# Swapping side chains on a minibinder for SarZ

The target is the HTH-type transcriptional regulator SarZ.

Target sequence: MNKSTITINELLVQLFNDILQIEEKSLKEGIISDLSITEIHTIEAIGMYAEKSMSEVAQILKITVGTLTTAINKLIKKEYVERKRIEEDRRVVLVKLTKKGKLAYRIHEKFHHDMVNTAIDGLSEEEEEVLISSLDKINKFFKEKYELA

Starting binder: ESDFERFLKRMQRSYYRYRFGDDDDDDEESYKEYFSENSEIYKRFKAAAAITYFLVKDNPGKLSLRFIIALLLIFIRLF

Every structure and binding effect described here was predicted by computation, and none was measured.

Mutant 1. The binder swaps R66Q and I69V left the prediction about level with the starting design. Glutamine kept the arginine's hydrogen bond to the target's T118 backbone and also bonded to the backbone of A119, suggesting that this site can do without a positive charge. The shorter V69 lost the target's L15 and only grazed I19. The starting binder remained the working design.

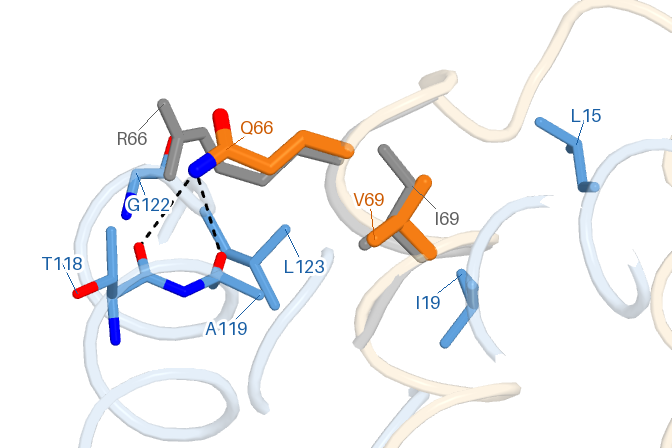
R66Q and I69V near the target's L15, I19, T118, A119, G122 and L123, with old side chains in gray, new ones in orange and target residues in blue. Here and below, any dashes link polar atoms that lie close in one sampled model; some don't hold up in repeat predictions, and the text doesn't count them.

Mutant 2. With R44Q, A47E, I69L and L71S, the binder came out far behind in the prediction. No reliable bound arrangement emerged, so there were no new contacts to inspect. The original residues had lain beside the target's F142, F141, L15 and, more loosely, L131. Placing a charged glutamate and a polar serine near such oily side chains may have been costly, but the four swaps cannot be separated.

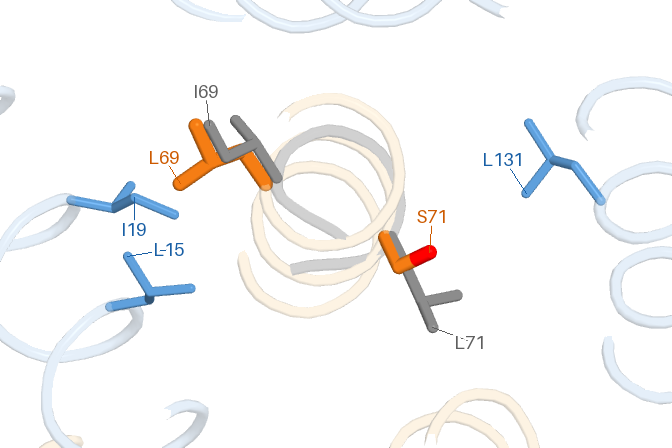
I69L and L71S, shown with the target's L15, I19 and L131.

Mutant 3. Pairing M11F with R66K put the binder behind in the prediction. The phenylalanine kept methionine's contact with the target's F16 and spread onto L12 and V13. The lysine, however, touched only the target's G122, giving up the backbone bond to T118 and the contacts with A119 and L123. That loss may have outweighed the broader reach of F11.

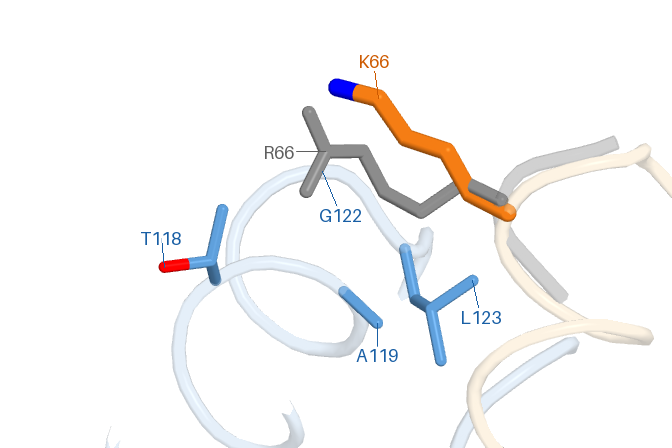
R66K beside the target's T118, A119, G122 and L123.

Mutant 4. R66T and I69M also came out behind in the prediction. Threonine still rested against the target's G122 and L123 but made no bond to the T118 backbone, probably because it is too short. M69 slipped off the target's L15 and brushed I19, much as valine had in mutant 1. Since that mutant held level, position 66 is the likelier source of the cost.

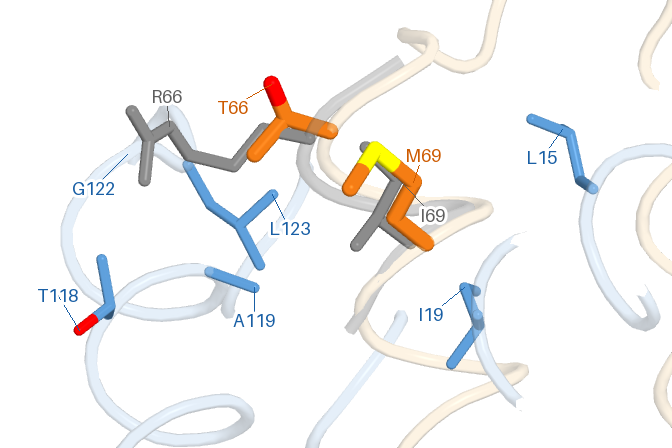
R66T and I69M among the target's L15, I19, T118, A119, G122 and L123.

Mutant 5. This mutant carried R19Q and L55R, and it fell behind in the prediction. On the binder's first helix, Q19 hydrogen-bonded to the target's T38 and H41, while the neighboring Y18 lost its contact with H41. On the third helix, R55 stayed against the target's V130 and bonded to S133 and S134, but brought its positive charge close to K137. Repulsion there may have undone the benefit of the new bonds.

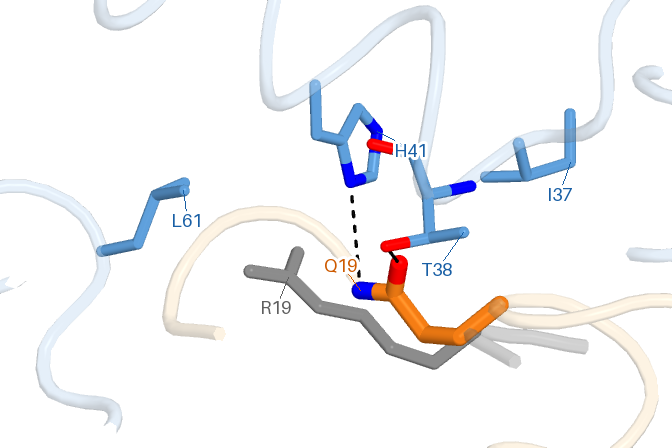
R19Q with the target's I37, T38, H41 and L61.

Mutant 6. A47F and T52V together came out ahead in the prediction. Alanine, on the binder's third helix, had reached only the target's F141, whereas phenylalanine covered both F141 and I138. Nearby, the binder's A48 settled against the target's I138, and its I51 against S134. V52 made no lasting contact where threonine had skimmed the target's L12. Better coverage of a hydrophobic patch is a plausible explanation, though neither swap was tried alone. Both were carried forward in the new working design.

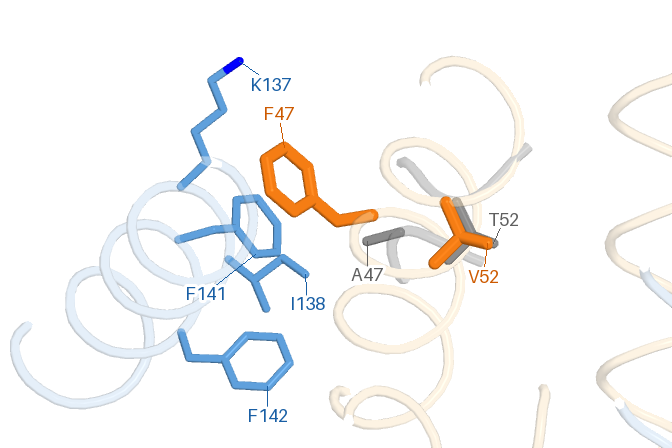
A47F and T52V, shown with the target's K137, I138, F141 and F142.

Mutant 7. Adding R66Y and F79I set the binder behind the working design in the prediction. Tyrosine lay against the target's A119 and G122 but lost L123 and the backbone bond to T118. At the binder's C-terminus, isoleucine only brushed the target's F142, which phenylalanine had met ring to ring. Either loss could have mattered.

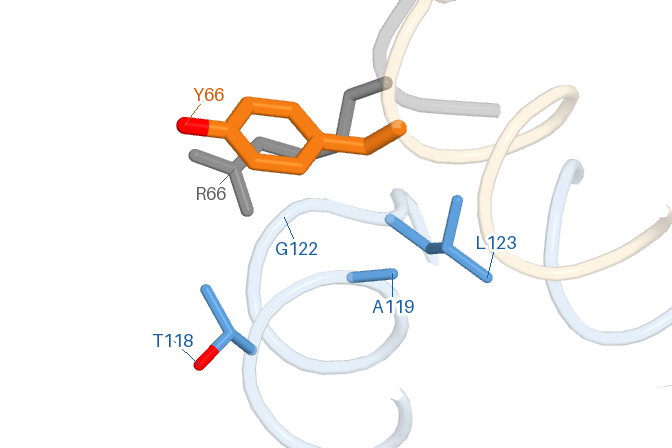
R66Y next to the target's T118, A119, G122 and L123.

Mutant 8. The combination of R17S, F47L, S64K and L78W landed far behind in the prediction. S17 gave up a faint contact with the target's E24, and L47 shifted from the target's I138 toward F142. K64 replaced serine's hydrogen bonds to the target's E127 with a salt bridge, while W78 extended its reach to L135. The binder's A48 and I51 also lost the contacts gained in mutant 6. The bulky tryptophan may have disturbed the fit around the target's I138, although the contacts do not clearly account for so large a drop.

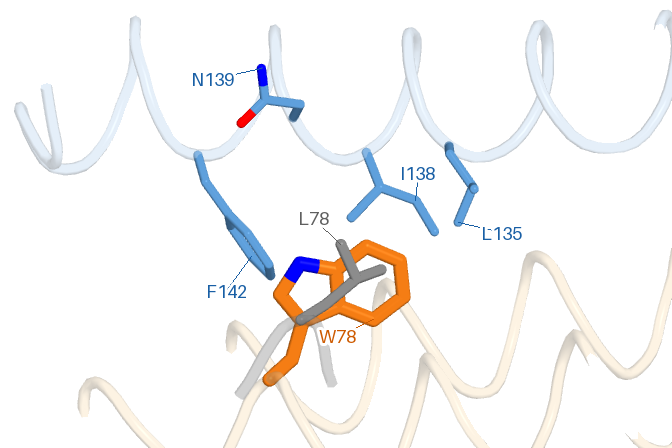
L78W among the target's L135, I138, N139 and F142.

Mutant 9. With F7M, L55V, R66K and L73I, the binder moved ahead in the prediction. M7 kept the target's N9, L12 and V13, and I73 kept I19, M115 and V116, while V55 loosened its hold on V130. Unlike in mutant 3, K66 hydrogen-bonded to the target's backbone at T118 and D121 and stayed against L123, so lysine's value seems to depend on its surroundings. The binder's Y18, Y53 and I68 also picked up the target's H41, L12 and L15, respectively. No single swap can take the credit, and all four passed into the working design.

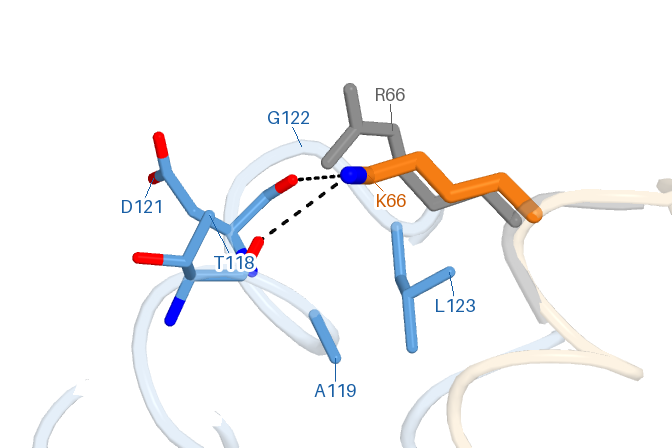
R66K with the target's T118, A119, D121, G122 and L123.

Mutant 10. E40R and F67Y came out far behind in the prediction. Both kept their partners on the target: Y146 for position 40, and L123, E127, V130 and L131 for position 67. Elsewhere, the binder's K66 lost its bond to the target's T118, and its A48 and I51 lost I138 and S134. Tyrosine's hydroxyl may be hard to accommodate in a largely hydrophobic site, but the charge reversal at 40 could also have contributed.

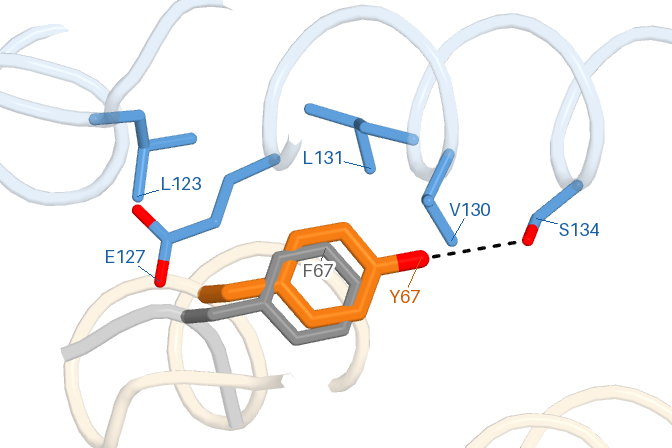
F67Y surrounded by the target's L123, E127, V130, L131 and S134.

Mutant 11. M7S, K43A, A48S and I76V left the binder behind in the prediction. S7 hydrogen-bonded to the target's N9 but no longer covered L12 and V13, and V76 kept the target's F16 and L20 while losing I19. A43 met the target's F141 and Y146, and S48 set a polar group against I138. Thinner coverage of hydrophobic surface is a reasonable reading of the result.

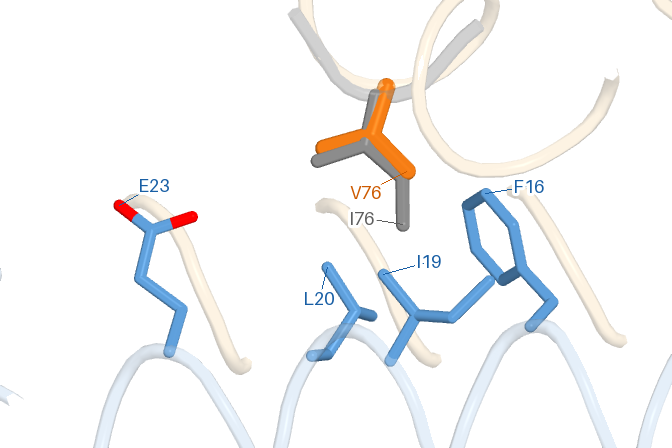
I76V beside the target's F16, I19, L20 and E23.

Mutant 12. Next came S14L and K66W, which trailed the working design in the prediction. Leucine still touched the target's F16 and N17 but could not replace serine's hydrogen bond to N17. Tryptophan leaned on the target's T118 and A119, giving up lysine's backbone bonds and its contact with L123. Both swaps exchanged polar interactions for bulk, apparently a poor trade here.

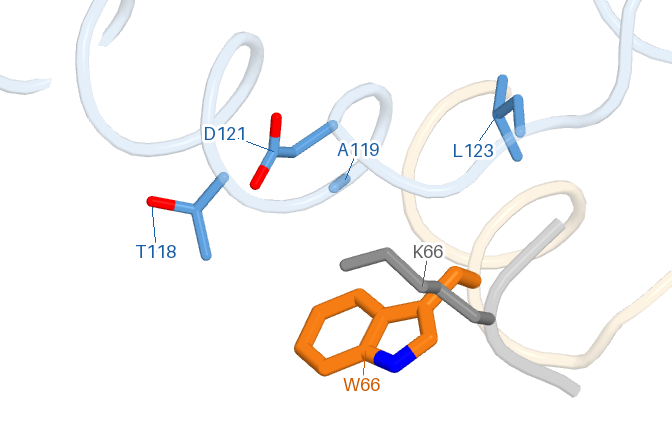
K66W near the target's T118, A119, D121 and L123.

Mutant 13. A binder with R19S, R44V, L63Y and K66T finished behind in the prediction. S19 kept a backbone bond to the target's T38 but lost H41, V44 lost the hydrogen bond to the target's Y146, and T66 retained only the target's L123. Y63 gained contact with the target's E127 and V130, and new salt bridges formed elsewhere. These gains seemingly did not make up for shortening three long, hydrogen-bonding side chains.

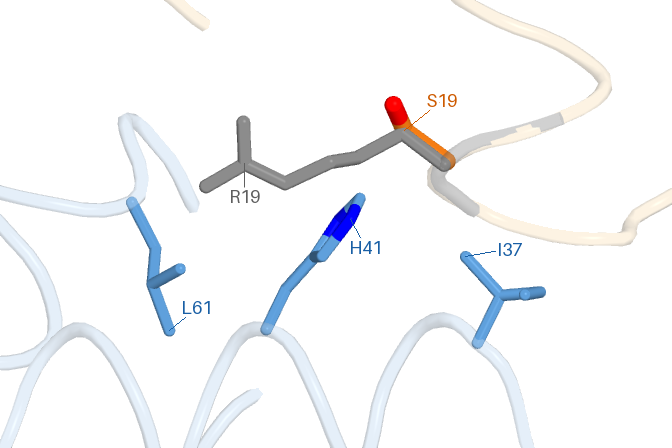
R19S with the target's I37, H41 and L61.

Mutant 14. Y15R and Y53W sent the binder far behind in the prediction. The modelled complex was too uncertain to yield contacts. Y15 had rested on the target's F16, and Y53 on I8 and L12. A charge beside F16 or a larger ring beside I8 might have upset the fit, or the swaps might have strained the binder's own fold.

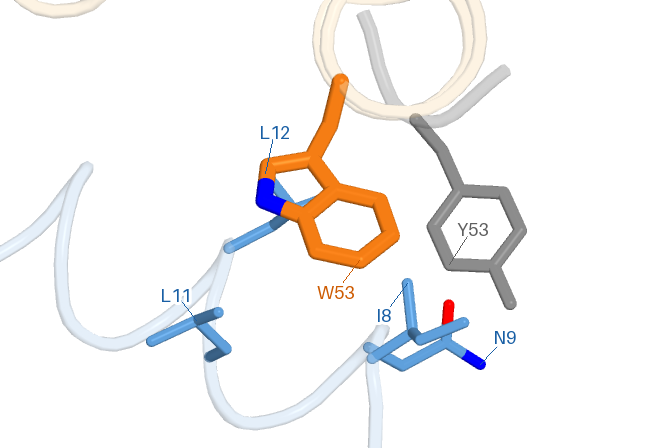
Y53W, shown with the target's I8, N9, L11 and L12.

Mutant 15. For D3E with F47P, the prediction again came out behind. The longer E3 kept its backbone bond to the target's N9 and added further contact with that residue. P47 touched the target's F141 but lost I138. Proline also lacks the backbone NH that a helix relies on, making it the more likely culprit.

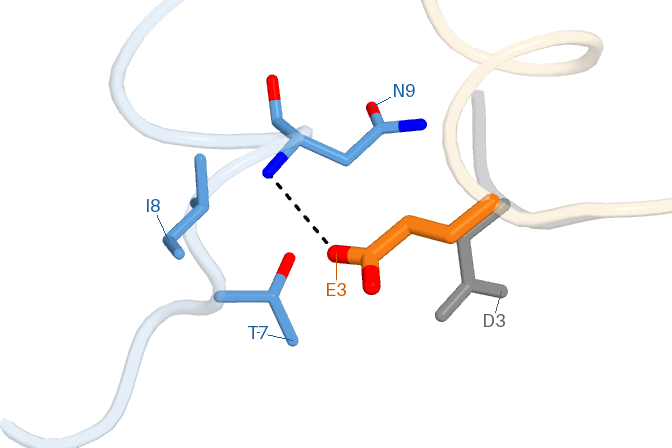
D3E alongside the target's T7, I8 and N9.

Mutant 16. F20R and R77V placed the binder behind in the prediction. Phenylalanine had nestled against the target's I63, whereas R20 left that residue and only grazed T38. V77 still touched the target's H112, as arginine had. The lost hydrophobic contact at 20 is the more visible cost, though removing the charge at 77 may have mattered too.

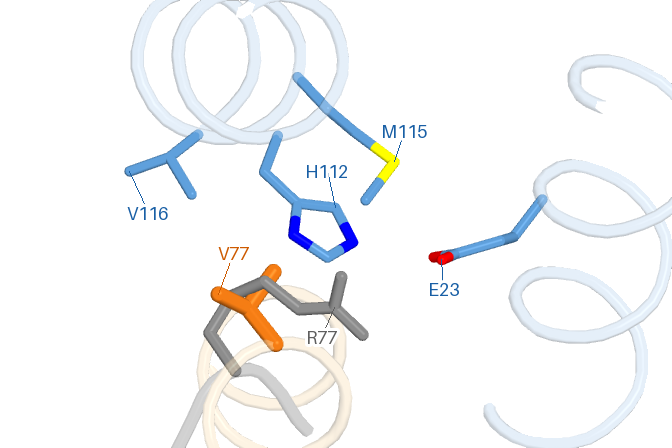
R77V near the target's E23, H112, M115 and V116.

Mutant 17. Carrying R19M and I51T, this mutant slipped behind in the prediction. M19 lost the hydrogen bonds to the target's T38 and H41, and the binder's adjacent Y18 and F20 came away from the target's H41 and I63. T51 kept the target's I138 but lost S134 and K137. Both sites appeared to loosen, so either could explain the result.

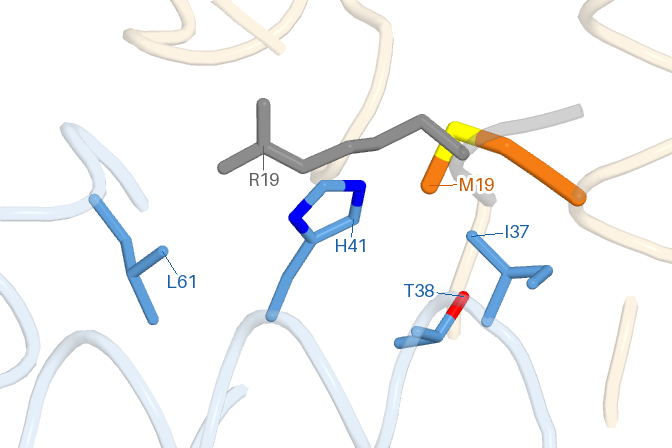
R19M beside the target's I37, T38, H41 and L61.

Mutant 18. D22G and I73S came out behind in the prediction. D22, in a binder loop, had only skimmed the target's S36 and T38, so glycine gave up little direct contact. I73 had sat firmly against the target's I19, M115 and V116, which serine scarcely reached. Leucine and isoleucine had both filled this site, suggesting that it needs a sizeable hydrophobic side chain.

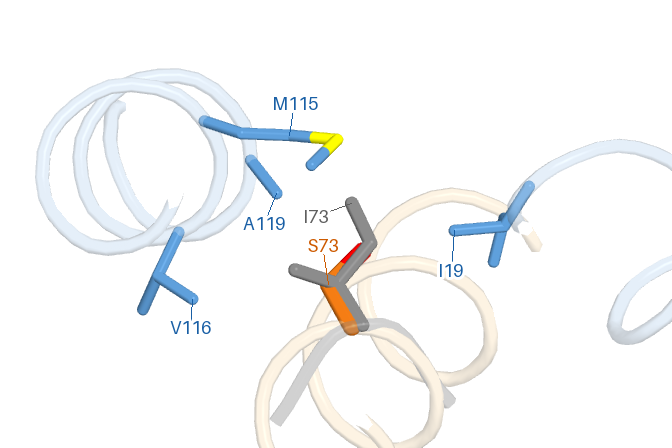
I73S among the target's I19, M115, V116 and A119.

Mutant 19. With E40N and L65M, the prediction was essentially unchanged. N40 weakened the contact with the target's Y146, while M65 kept the target's L15 and also reached L11. The two effects may have cancelled, or both may have been small. Neither swap was kept.

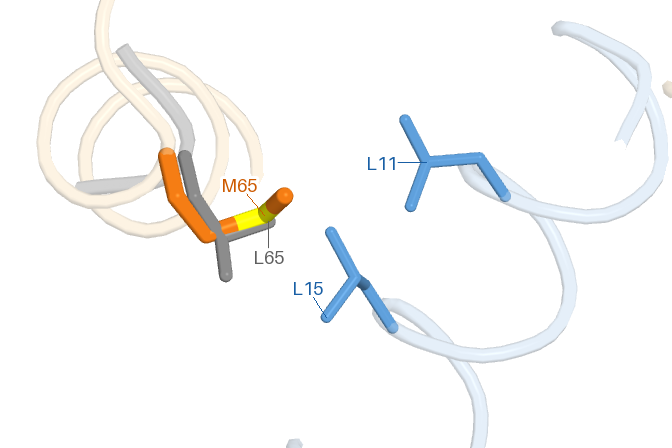
L65M next to the target's L11 and L15.

The best design overall was mutant 9, which came out far ahead of the starting binder in the prediction and had a confidently modelled interface. It carried A47F and T52V from mutant 6, together with F7M, L55V, R66K and L73I.

Final binder: ESDFERMLKRMQRSYYRYRFGDDDDDDEESYKEYFSENSEIYKRFKFAAAIVYFVVKDNPGKLSLKFIIALLIIFIRLF

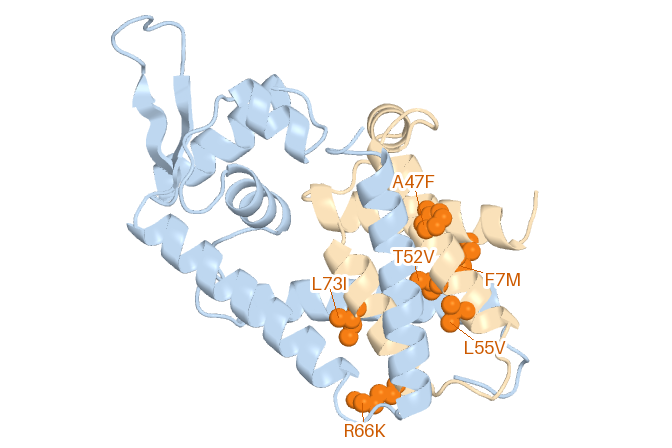
The whole final complex, with the target in pale blue, the binder in pale orange and the side chains that differ from the start as orange spheres.

So what does SarZ want from a binder? The predictions favor broad hydrophobic coverage with a few well-placed hydrogen bonds, although every mutant combined swaps, so preferences at single positions are inferences. On the binder's fourth helix, the favored pattern has phenylalanine at 67 against the target's L123, V130 and L131, and leucine or isoleucine at 72, 73 and 76 against L15, F16, I19, M115 and V116. On the third helix, it has phenylalanine at 47 and isoleucine at 51 over the target's I138 and its neighbors. Binder positions 7, 15, 20 and 53 call for substantial hydrophobic or aromatic side chains, covering the target's I8, L12, V13, F16 and I63.

Among polar contacts, the predictions favor a long, flexible hydrogen-bond donor at binder position 66, provided it reaches the target's T118 backbone. They also favor keeping the binder's S14, R19 and R44 for the target's N17, H41 and Y146. They lean against short or aromatic residues at 66, small polar or charged groups on the hydrophobic patches, a positive charge near the target's K137, and proline within the third helix. Extra bulk needs care as well, since every mutant that introduced a tryptophan came out behind in the prediction.